# Designing an antibody against a PB1 domain-containing protein

The target is a PB1 domain-containing protein from Opisthorchiidae, or possibly one domain of it: MPVVKIHLKLPEPKKPEVCRWTPNKPLNDLTIKDIHNRCEKMDDGTYDNYSIRWNDGTDMCLITNNDQLREAIRLQRAKIKDTEEEFSFYVEAHPPVKSAGGRPAARPR

The starting binder is an antibody Fv: VH: QVQLQQSDAELVKPGASVKISCKASGYTFTSYVMHWVKQKPEQGLEWIGYIYPGNGATKYNEKFKGKATLTADKSSSTAYMQLNSLTSEDSAVYFCKMTGKHYWGQGTTLTVSS VL: DIVMTQSQKFMSTSLGNRVSVTCKASQNDDLVIAWFQQKPGQSPKTLIYSDSNRASGVPDRFTGSGSGTDFTLTINNVQSEDLAEYFCQQKNFGILTFGGGTKLEIK

Co-folded model of the target and the binder:
């Protein structure tokens, strides 16, 4: 099972955290919820709203759904093949936000 | 040392309202979600909702919308839960619980009786 | 909505034995699980958070395990002070869901 590195940015005054994680499923089956749940373990359940990005070598690309996550994994795997690089995601934890006009804050799928 | 100190037990009549407090100390009050939980005798724990004191954001269990109103006072590091239109079904012990390290308040017993 | 089920409402054991309190989730969502102990007349106390991490001051005879939909709190070498009710809890997007509880009696 490949190791995934999670770079978690927490709201001030908390310091960023980095952990190495071996998921309990194949990476092709990994979901945004799996990443969010891992981040909740890192911050002791303090937050439940996260934004996920990955670095394609040029830009920090946003991941908002599981299709984008699968594509990020596919592209990372090709890029890191035969290297010492690890799969990496850059996650920012967000405090809860007030709902605008009765609509709840968006949740990843 | 984290401490959540709740207000004293309440004895109230049906139809009244009550406001239960939870005073936090030992951590940055505005940086952690505060949950409220109901426990009736011989029943399990039931989640009421949460407040994030940093910005006042709330989320409620649908069962408690209209029954419970959650507020927080940053200057006193105190969270509040108001319960409205009380009935005997509201008689319970109510806990505040912060996120992170999972500290619990001591509980506030509410008795609704004629 | 995720339902957490503790099918055993009561368990009875003897000092020094090993017991397993079980909790089953209605969905396999890679849940973040906590376990609480509540002694008679007291507020709940966190034993386990984030599936398997013991809270500060919790003896190592308490262990949390499980995956998928099946989660277990194991109490090794049961002591008289372990007379309590045990609850599992999951968190999902800020919503807390509790199991119904398991009362442990010690003969």
């Amino acid at each position: 099972m490949p190791v995934v590195k999670i770079h978690l940015k927490l709201p001030e005054p908390k310091k960023p955290e980095v952990c190495r994680w071996t998921p309990n499923k194949p990476l092709n089956d990994l979901t945004i919820k799996d990443i969010h749940n891992r981040c909740e373990k890192m911050d002791d359940g303090t937050y439940d709203n996260y934004s996920i990005r990955w670095n394609d070598g040029t830009d920090m690309c946003l991941i908002t759904n599981n299709d984008q996550l699968r594509e990020a994994i596919r592209l990372q795997r090709a890029k890191i093949k035969d290297t010492e690089e690890e799969f990496s995601f850059y996650v920012e934890a967000h405090p809860p936000v007030k709902s605008a006009g009765g609509r709840p804050a968006a949740r990843p799928r | 040392q984290v401490q959540l100190q709740q207000s004293d037990a309440e004895l109230v009549k049906p139809g009244a309202s009550v406001k239960i407090s939870c005073k936090a100390s030992g951590y940055t009050f505005t940086s952690y979600v505060m949950h409220w939980v109901k426990q009736k005798p011989e029943q399990g724990l039931e989640w009421i909702g949460y407040i994030y004191p940093g910005n006042g954001a709330t989320k409620y269990n649908e069962k408690f919308k209209g029954k419970a109103t959650l507020t927080a006072d940053k200057s006193s590091s105190t969270a509040y839960m108001q319960l409205n239109s009380l009935t005997s079904e509201d008689s319970a012990v109510y806990f505040c619980k912060m996120t992170g390290k999972h500290y619990w308040g001591q509980g506030t017993t509410l008795t609704v009786s004629s | 909505d995720i339902v957490m089920t503790q099918s055993q409402k009561f368990m009875s054991t003897s000092l020094g034995n090993r017991v397993s309190v079980t909790c089953k989730a209605s969905q396999n969502d890679d849940l973040v699980i906590a376990w609480f102990q509540q002694k008679p007349g007291q507020s709940p106390k966190t034993l386990i958070y984030s599936d398997s991490n013991r809270a500060s001051g919790v003896p190592d005879r308490f262990t949390g395990s499980g995956s998928g939909t099946d989660f277990t709190l194991t109490i090794n070498n049961v002591q008289s002070e372990d007379l309590a009710e045990y609850f599992c809890q999951q968190k999902n997007f800020g919503i807390l869901t509790f199991g119904g509880g398991t009362k442990l009696e010690i003969k």

Binder residues are marked HC (heavy chain) or LC (light chain), and all others belong to the target. Numbering is sequential along each chain. All structures and binding effects here, however believable, come from computation rather than measurement.

The site includes a charged helix bearing Lys33, His36, Asn37, Glu40 and Lys41, the loop from Asp44 to Asp48, and a proline-rich stretch around Pro96. At the start, LC faces the helix, HC faces the proline-rich stretch, and both reach the loop.

## 1. HC Ala57Leu

What does a larger aliphatic side chain do in CDR-H2? The design ranks far worse than the start, which remains the parent sequence. HC Ala57 nestles against target Pro96, Val97 and Lys98, whereas the leucine design cannot be placed reliably. Lack of room is a plausible cause.

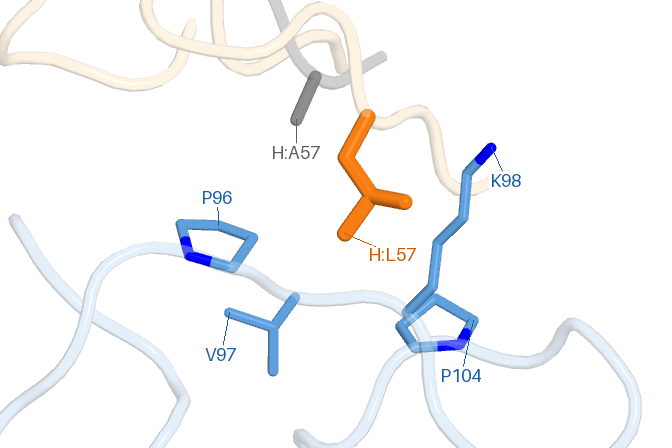
HC Ala57Leu near target Pro96, Val97 and Lys98, with the old side chain gray, the new one orange and target residues blue. These views use one predicted model apiece and draw its polar contacts as dashes; a bond that most other predictions lack is treated as absent in the text.

## 2. HC Tyr32Ala

How much does this CDR-H1 ring matter? Its removal is predicted to be tolerated, and the parent sequence stays. The tyrosine rests on target Thr46, while alanine makes no lasting contact, so that packing seems to contribute little.

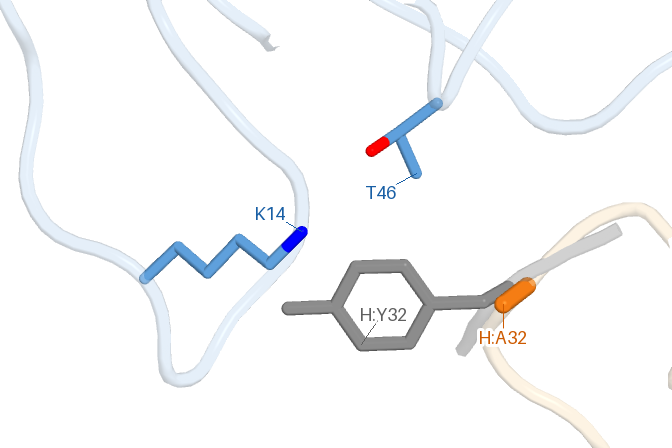
HC Tyr32Ala near target Lys14 and Thr46.

## 3. LC Asn92Ser

What happens when a polar CDR-L3 residue gets shorter? Computed binding goes up, and this becomes the parent sequence. Asparagine only grazes target Lys33, but serine hydrogen-bonds to Asn37. The small hydroxyl appears to suit the helix well enough to offset a lost bond between the LC Gly94 backbone and target Asp48.

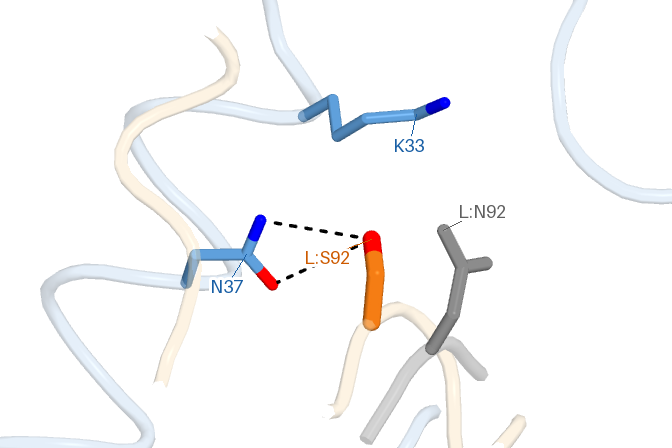
LC Asn92Ser near target Lys33 and Asn37.

## 4. LC Tyr49Leu and LC Gly94Pro

How does a framework leucine fare with a CDR-L3 proline? The pair is predicted to be severely damaging and is dropped. In the parent sequence, LC Tyr49 lies against target Asp44 and LC Gly94 skims Asp48. The new complex is too uncertain to interpret. Proline restricts the backbone and lacks an amide hydrogen, but either mutation could be responsible.

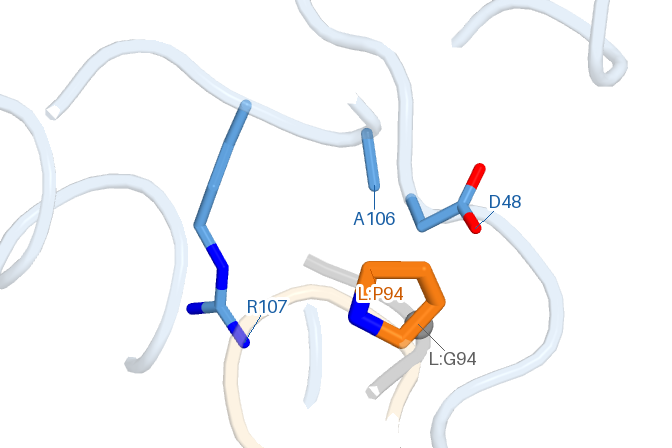
LC Gly94Pro near target Asp48, Ala106 and Arg107.

## 5. LC Leu31Ile and LC Phe93Tyr

What if a branch moves in CDR-L1 and a hydroxyl appears in CDR-L3? This design ranks worse and is set aside. LC Tyr93 keeps the packing on target Lys33 and His36 and adds Arg107, but LC Ile31 loses the backbone hydrogen bond to Lys41.

Meanwhile, LC Ser92 switches from target Asn37 to Lys33, and LC Asp30 trades its salt bridge with Arg38 for a potentially repulsive approach to Asp34. CDR-L1 may be sitting less favorably.

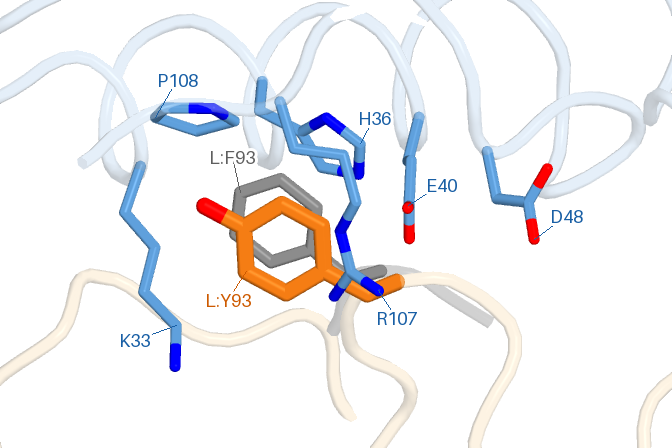
LC Phe93Tyr near target Lys33, His36 and Arg107.

## 6. LC Val32Ala and LC Lys91Gln

What comes of trimming CDR-L1 and removing a CDR-L3 charge? The mutations are predicted to strengthen binding, and both are carried forward. LC Ala32 lets go of target Asn37 but stays against Lys41. LC Gln91 keeps lysine's hydrogen bond to the Gly45 backbone, adds one to Glu40, and packs against both.

New hydrogen bonds also join LC Ser50 to target Asp44 and the LC Gly94 backbone to Glu40, while HC Tyr32 meets Lys14. Together, the mutations may allow a closer fit.

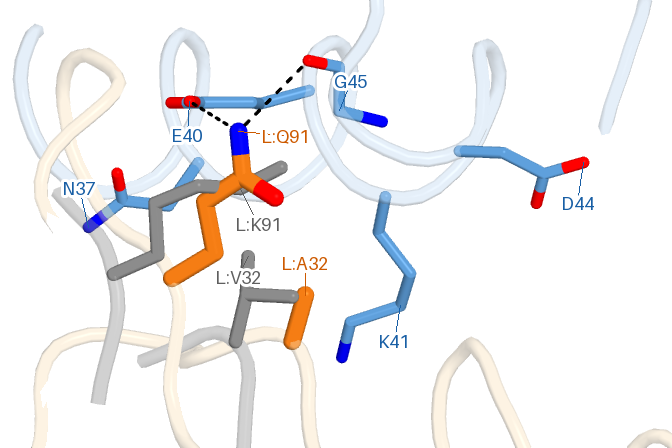
LC Lys91Gln and LC Val32Ala near target Glu40, Lys41 and Gly45.

## 7. LC Tyr49Trp and LC Phe93Leu

What if one ring grows while another disappears? Computed binding goes down, so neither mutation is kept. LC Trp49 scarcely reaches target Asp44, where tyrosine packed. LC Leu93 retains His36 and a backbone bond to Glu40 but loses Lys33. LC Ser50 also releases Asp44, and LC Asp51 stops packing against Lys41, suggesting a looser interface.

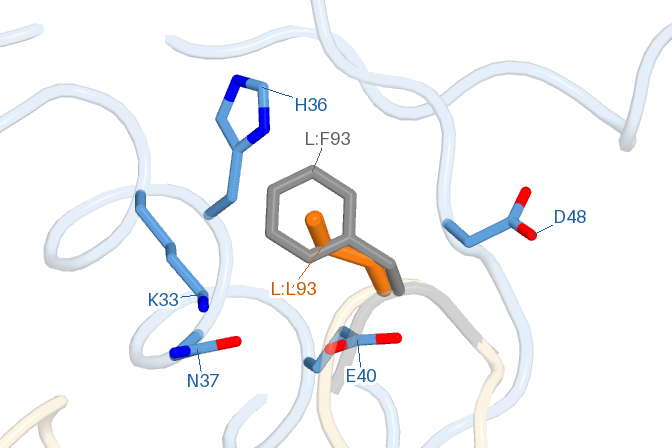
LC Phe93Leu near target Lys33, His36 and Glu40.

## 8. HC Thr99Ser and LC Phe93Tyr

How does the CDR-L3 tyrosine do alongside a smaller CDR-H3 residue? The combination is predicted to be advantageous and becomes the parent sequence. LC Tyr93 preserves phenylalanine's contacts and reaches target Pro108, a natural partner for an aromatic ring. HC Ser99 only brushes the loop where threonine pressed on Gly45, and LC Ser50 gains packing on Lys41.

The same tyrosine appears in design 5, so the accompanying mutation or the parent sequence evidently matters.

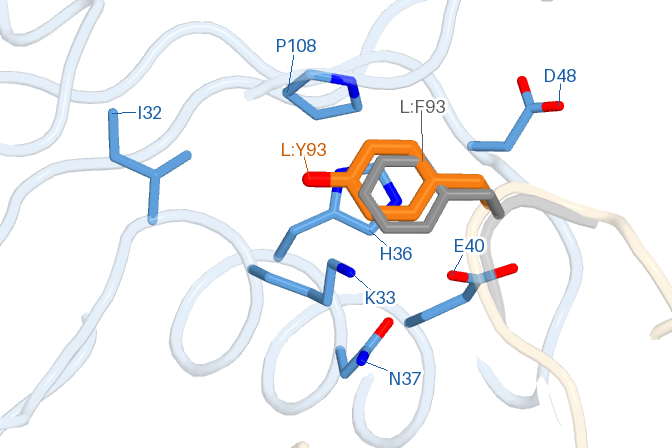
LC Phe93Tyr near target Lys33, His36 and Pro108.

## 9. HC Thr58Ser and LC Asp51Asn

What do a CDR-H2 methyl and a CDR-L2 charge contribute? Without them the design ranks about the same, and it is not adopted. HC Ser58 loses a faint contact with target Ser99, and LC Asn51 gives up packing and a salt bridge with Lys41. Hydrogen bonds from LC Leu31 and LC Ser50 also go, while LC Asp30 gains packing on Asp34. These contacts do not explain the unchanged result.

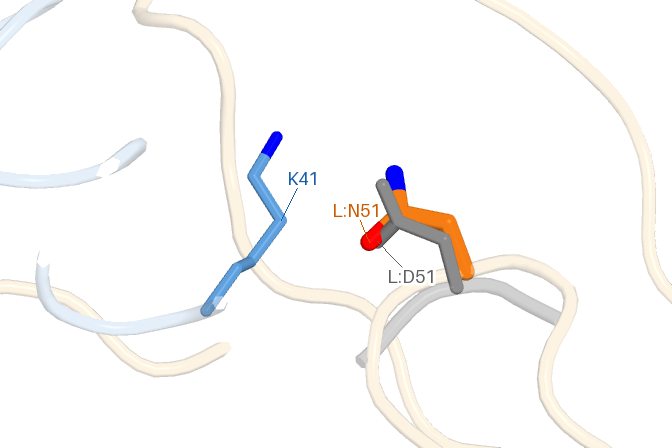
LC Asp51Asn near target Lys41.

## 10. LC Leu31Ser and LC Asp51Leu

And if that aspartate becomes leucine, with serine in CDR-L1? This is predicted to weaken binding, and the parent sequence stands. LC Ser31 loses the backbone bond to target Lys41, LC Leu51 leaves Lys41 altogether, and HC His102 no longer bonds to Asp44. Design 9 tolerates similar losses at Lys41, so those alone seem an insufficient explanation.

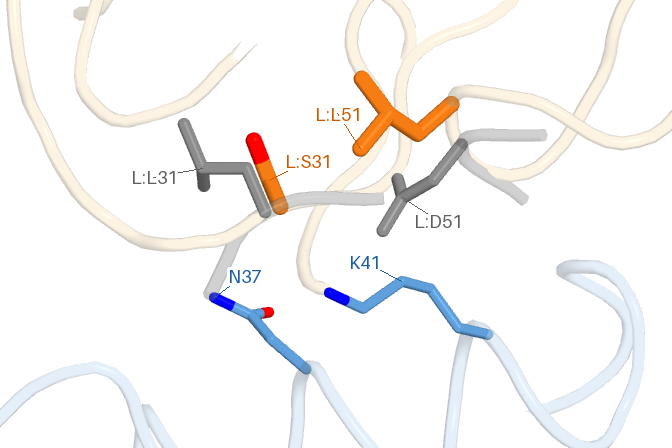
LC Leu31Ser and LC Asp51Leu near target Asn37 and Lys41.

## 11. LC Ala32Trp and LC Tyr93Gln

What follows when CDR-L1 gains a ring and CDR-L3 loses one? Computed binding goes down sharply, and the design is discarded. LC Trp32 spreads from target Lys41 onto Asp44 and Gly45, while LC Gln93 keeps only the backbone bond to Glu40. LC Gln91 also stops packing on Glu40. Crowding by tryptophan, loss of tyrosine's packing, or both could be to blame.

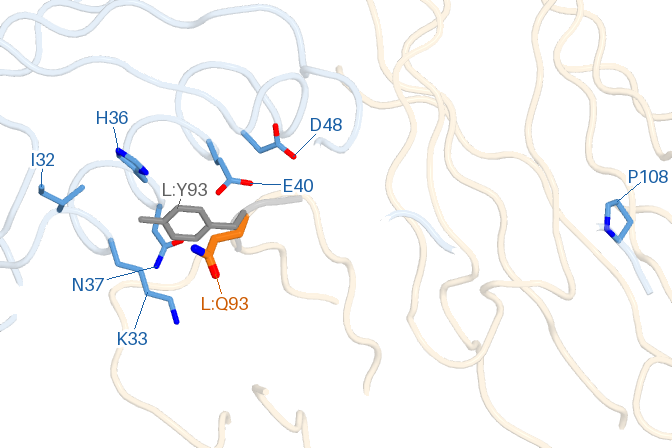
LC Tyr93Gln near target Lys33, His36 and Pro108.

## 12. LC Tyr49Phe and LC Tyr93Leu

How do nonpolar replacements for these tyrosines compare? They rank worse and are not retained. LC Phe49 still lies against target Asp44, although LC Ser50 loses its bond there. LC Leu93 holds His36 but misses Lys33 and Pro108, perhaps because it lacks the ring's reach.

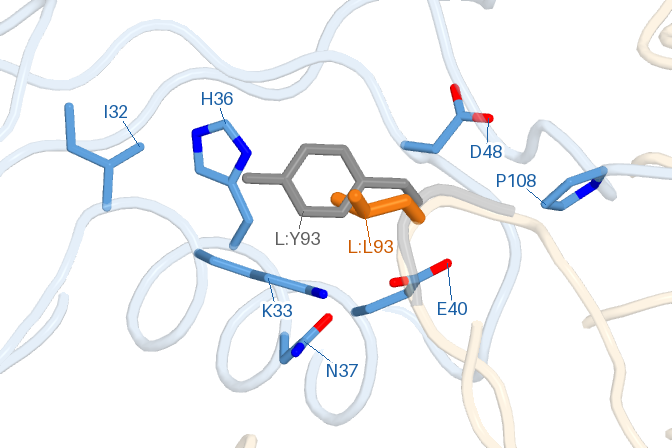
LC Tyr93Leu near target Lys33, His36 and Pro108.

## 13. HC Ser31Thr

Does an extra methyl in CDR-H1 make a difference? Computed binding holds about level, leaving the parent sequence in place. Both residues hydrogen-bond to target Lys14 through their backbone, which probably explains why the swap matters so little.

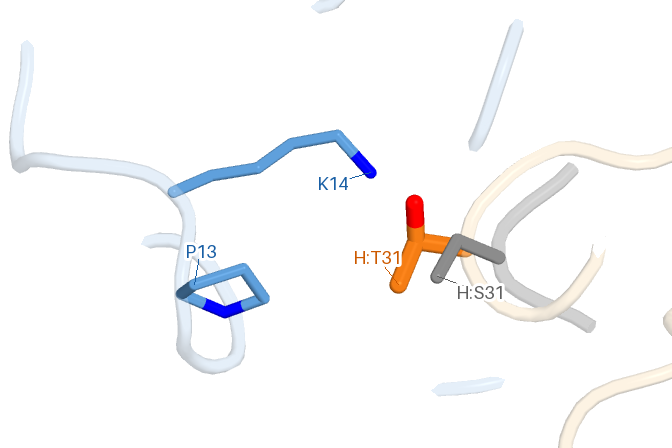
HC Ser31Thr near target Pro13 and Lys14.

## 14. LC Asp30Phe

What about exchanging a CDR-L1 acid for a ring? The mutation is predicted to be tolerated, without being carried forward. Aspartate touches target Trp21 and forms salt bridges with Arg38 and Lys41. Phenylalanine instead lies across Trp21, Pro23, Lys25 and Asp34, so broader packing may compensate for the lost charge pairing.

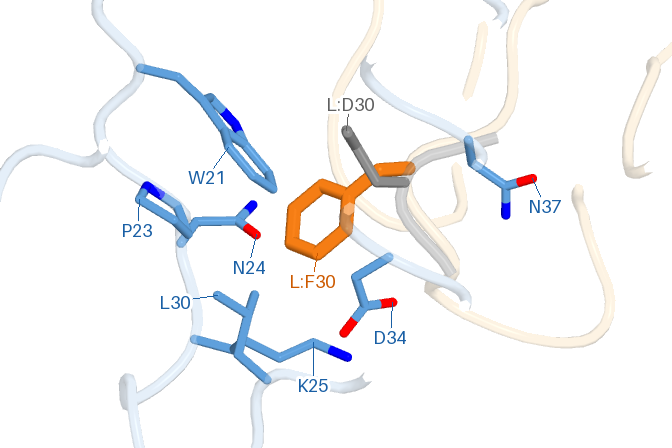
LC Asp30Phe near target Trp21, Pro23, Lys25 and Asp34.

## 15. HC Val33Trp and HC Ala57Val

What does added bulk in CDR-H1 and CDR-H2 bring? It is predicted to be damaging, so the parent sequence remains. HC Val33 hardly meets the target, whereas tryptophan covers Gly45 through Asp48 and Pro96. HC Val57 keeps alanine's partners, and LC Ser50 loses packing on Lys41. The contacts give no clear explanation, though crowding at HC position 57 would agree with design 1.

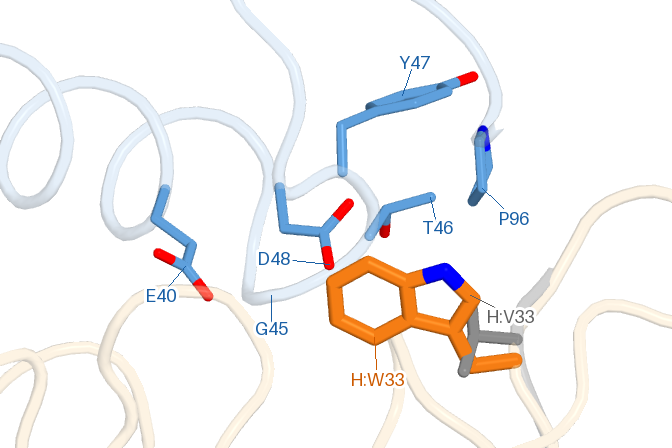
HC Val33Trp near target Thr46, Tyr47, Asp48 and Pro96.

## 16. LC Asp29Asn and LC Asn53Phe

How does a CDR-L1 amide combine with a CDR-L2 ring? The design ranks roughly level with the parent sequence, which is kept. LC Asn29 gives up the salt bridge to target Lys33 but replaces a like-charge encounter with Asp34 by a hydrogen bond, and these effects may cancel. LC Phe53 loses a marginal contact with Asp44, and HC His102, LC Tyr49 and LC Ser50 also lose interactions there.

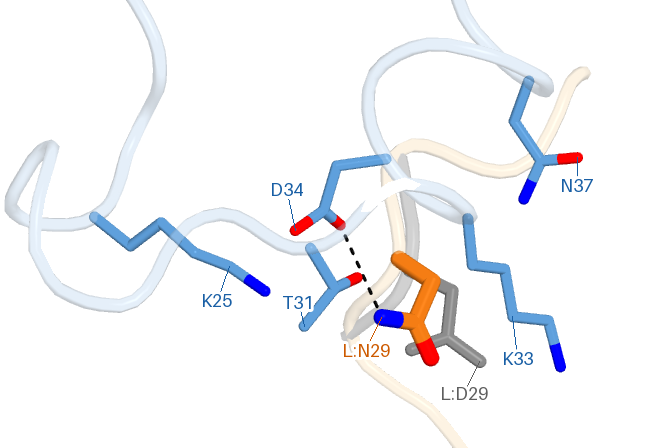
LC Asp29Asn near target Lys33, Asp34 and Asn37.

## 17. LC Tyr49Ser and LC Tyr93Phe

What if one tyrosine sheds its ring and the other its hydroxyl? The pair is predicted to weaken binding and is left behind. LC Ser49 makes only glancing contact with target Asp44, and LC Phe93 keeps the helix contacts but loses Pro108. Either loss of packing could contribute.

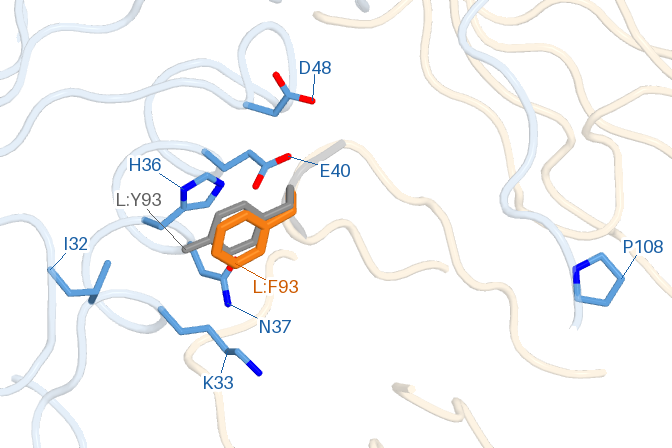
LC Tyr93Phe near target Lys33, His36 and Pro108.

## 18. LC Asn28Ala and LC Tyr93Thr

Where do smaller residues in CDR-L1 and CDR-L3 lead? Computed binding goes down, and the parent sequence is unchanged. LC Ala28 loses the hydrogen bonds to target Asn24 and Lys25, while LC Thr93 retains only the backbone bond to Glu40. LC Asp29 also loses packing on Lys33 and its bond to Asn37, suggesting that both loops grip less well.

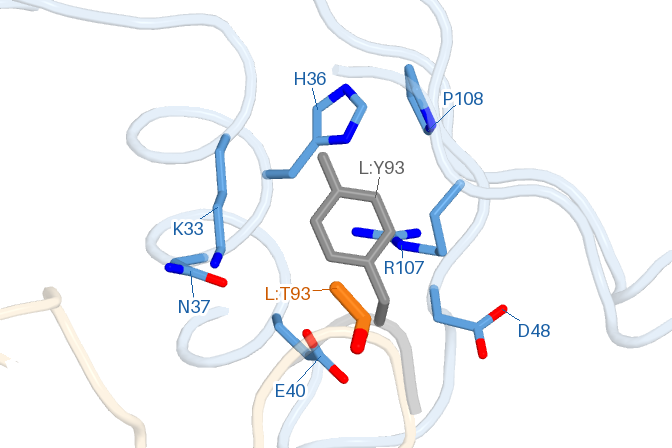
LC Tyr93Thr near target Lys33, His36, Glu40 and Pro108.

## What the target wants from a binder

Design 8 is the best overall and ranks far better than the start. It carries HC Thr99Ser with LC Val32Ala, LC Lys91Gln, LC Asn92Ser and LC Phe93Tyr.

Its sequence is: VH: QVQLQQSDAELVKPGASVKISCKASGYTFTSYVMHWVKQKPEQGLEWIGYIYPGNGATKYNEKFKGKATLTADKSSSTAYMQLNSLTSEDSAVYFCKMSGKHYWGQGTTLTVSS VL: DIVMTQSQKFMSTSLGNRVSVTCKASQNDDLAIAWFQQKPGQSPKTLIYSDSNRASGVPDRFTGSGSGTDFTLTINNVQSEDLAEYFCQQQSYGILTFGGGTKLEIK

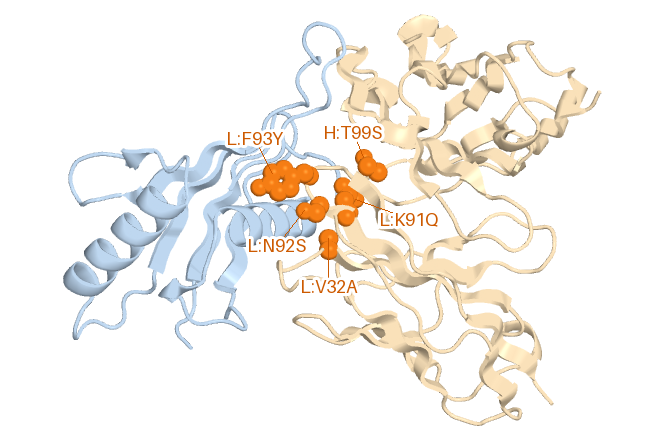
The whole final complex, with the target pale blue, the binder pale orange and side chains that differ from the start as orange spheres.

The predictions favor a CDR-L3 that meets the target helix with neutral hydrogen-bonding groups and an aromatic ring. LC Gln91 bonds to Glu40 and Gly45, LC Ser92 bonds to Asn37, and LC Tyr93 spans Lys33, His36 and Pro108. Only the serine's benefit is shown in isolation. Small residues are favored at LC position 32, against target Lys41, and at HC position 57, against Pro96 through Lys98.

The predictions argue against bulk at those small positions, and against replacing LC Leu31, LC Tyr49, LC Gly94 or the ring at LC position 93, though most of this evidence comes from paired mutations. The salt bridges of LC Asp29, LC Asp30 and LC Asp51 each appear replaceable, as does the ring of HC Tyr32. Despite this target's many charges, predicted binding seems to depend more on close fit and well-placed polar groups than on any single charge pair.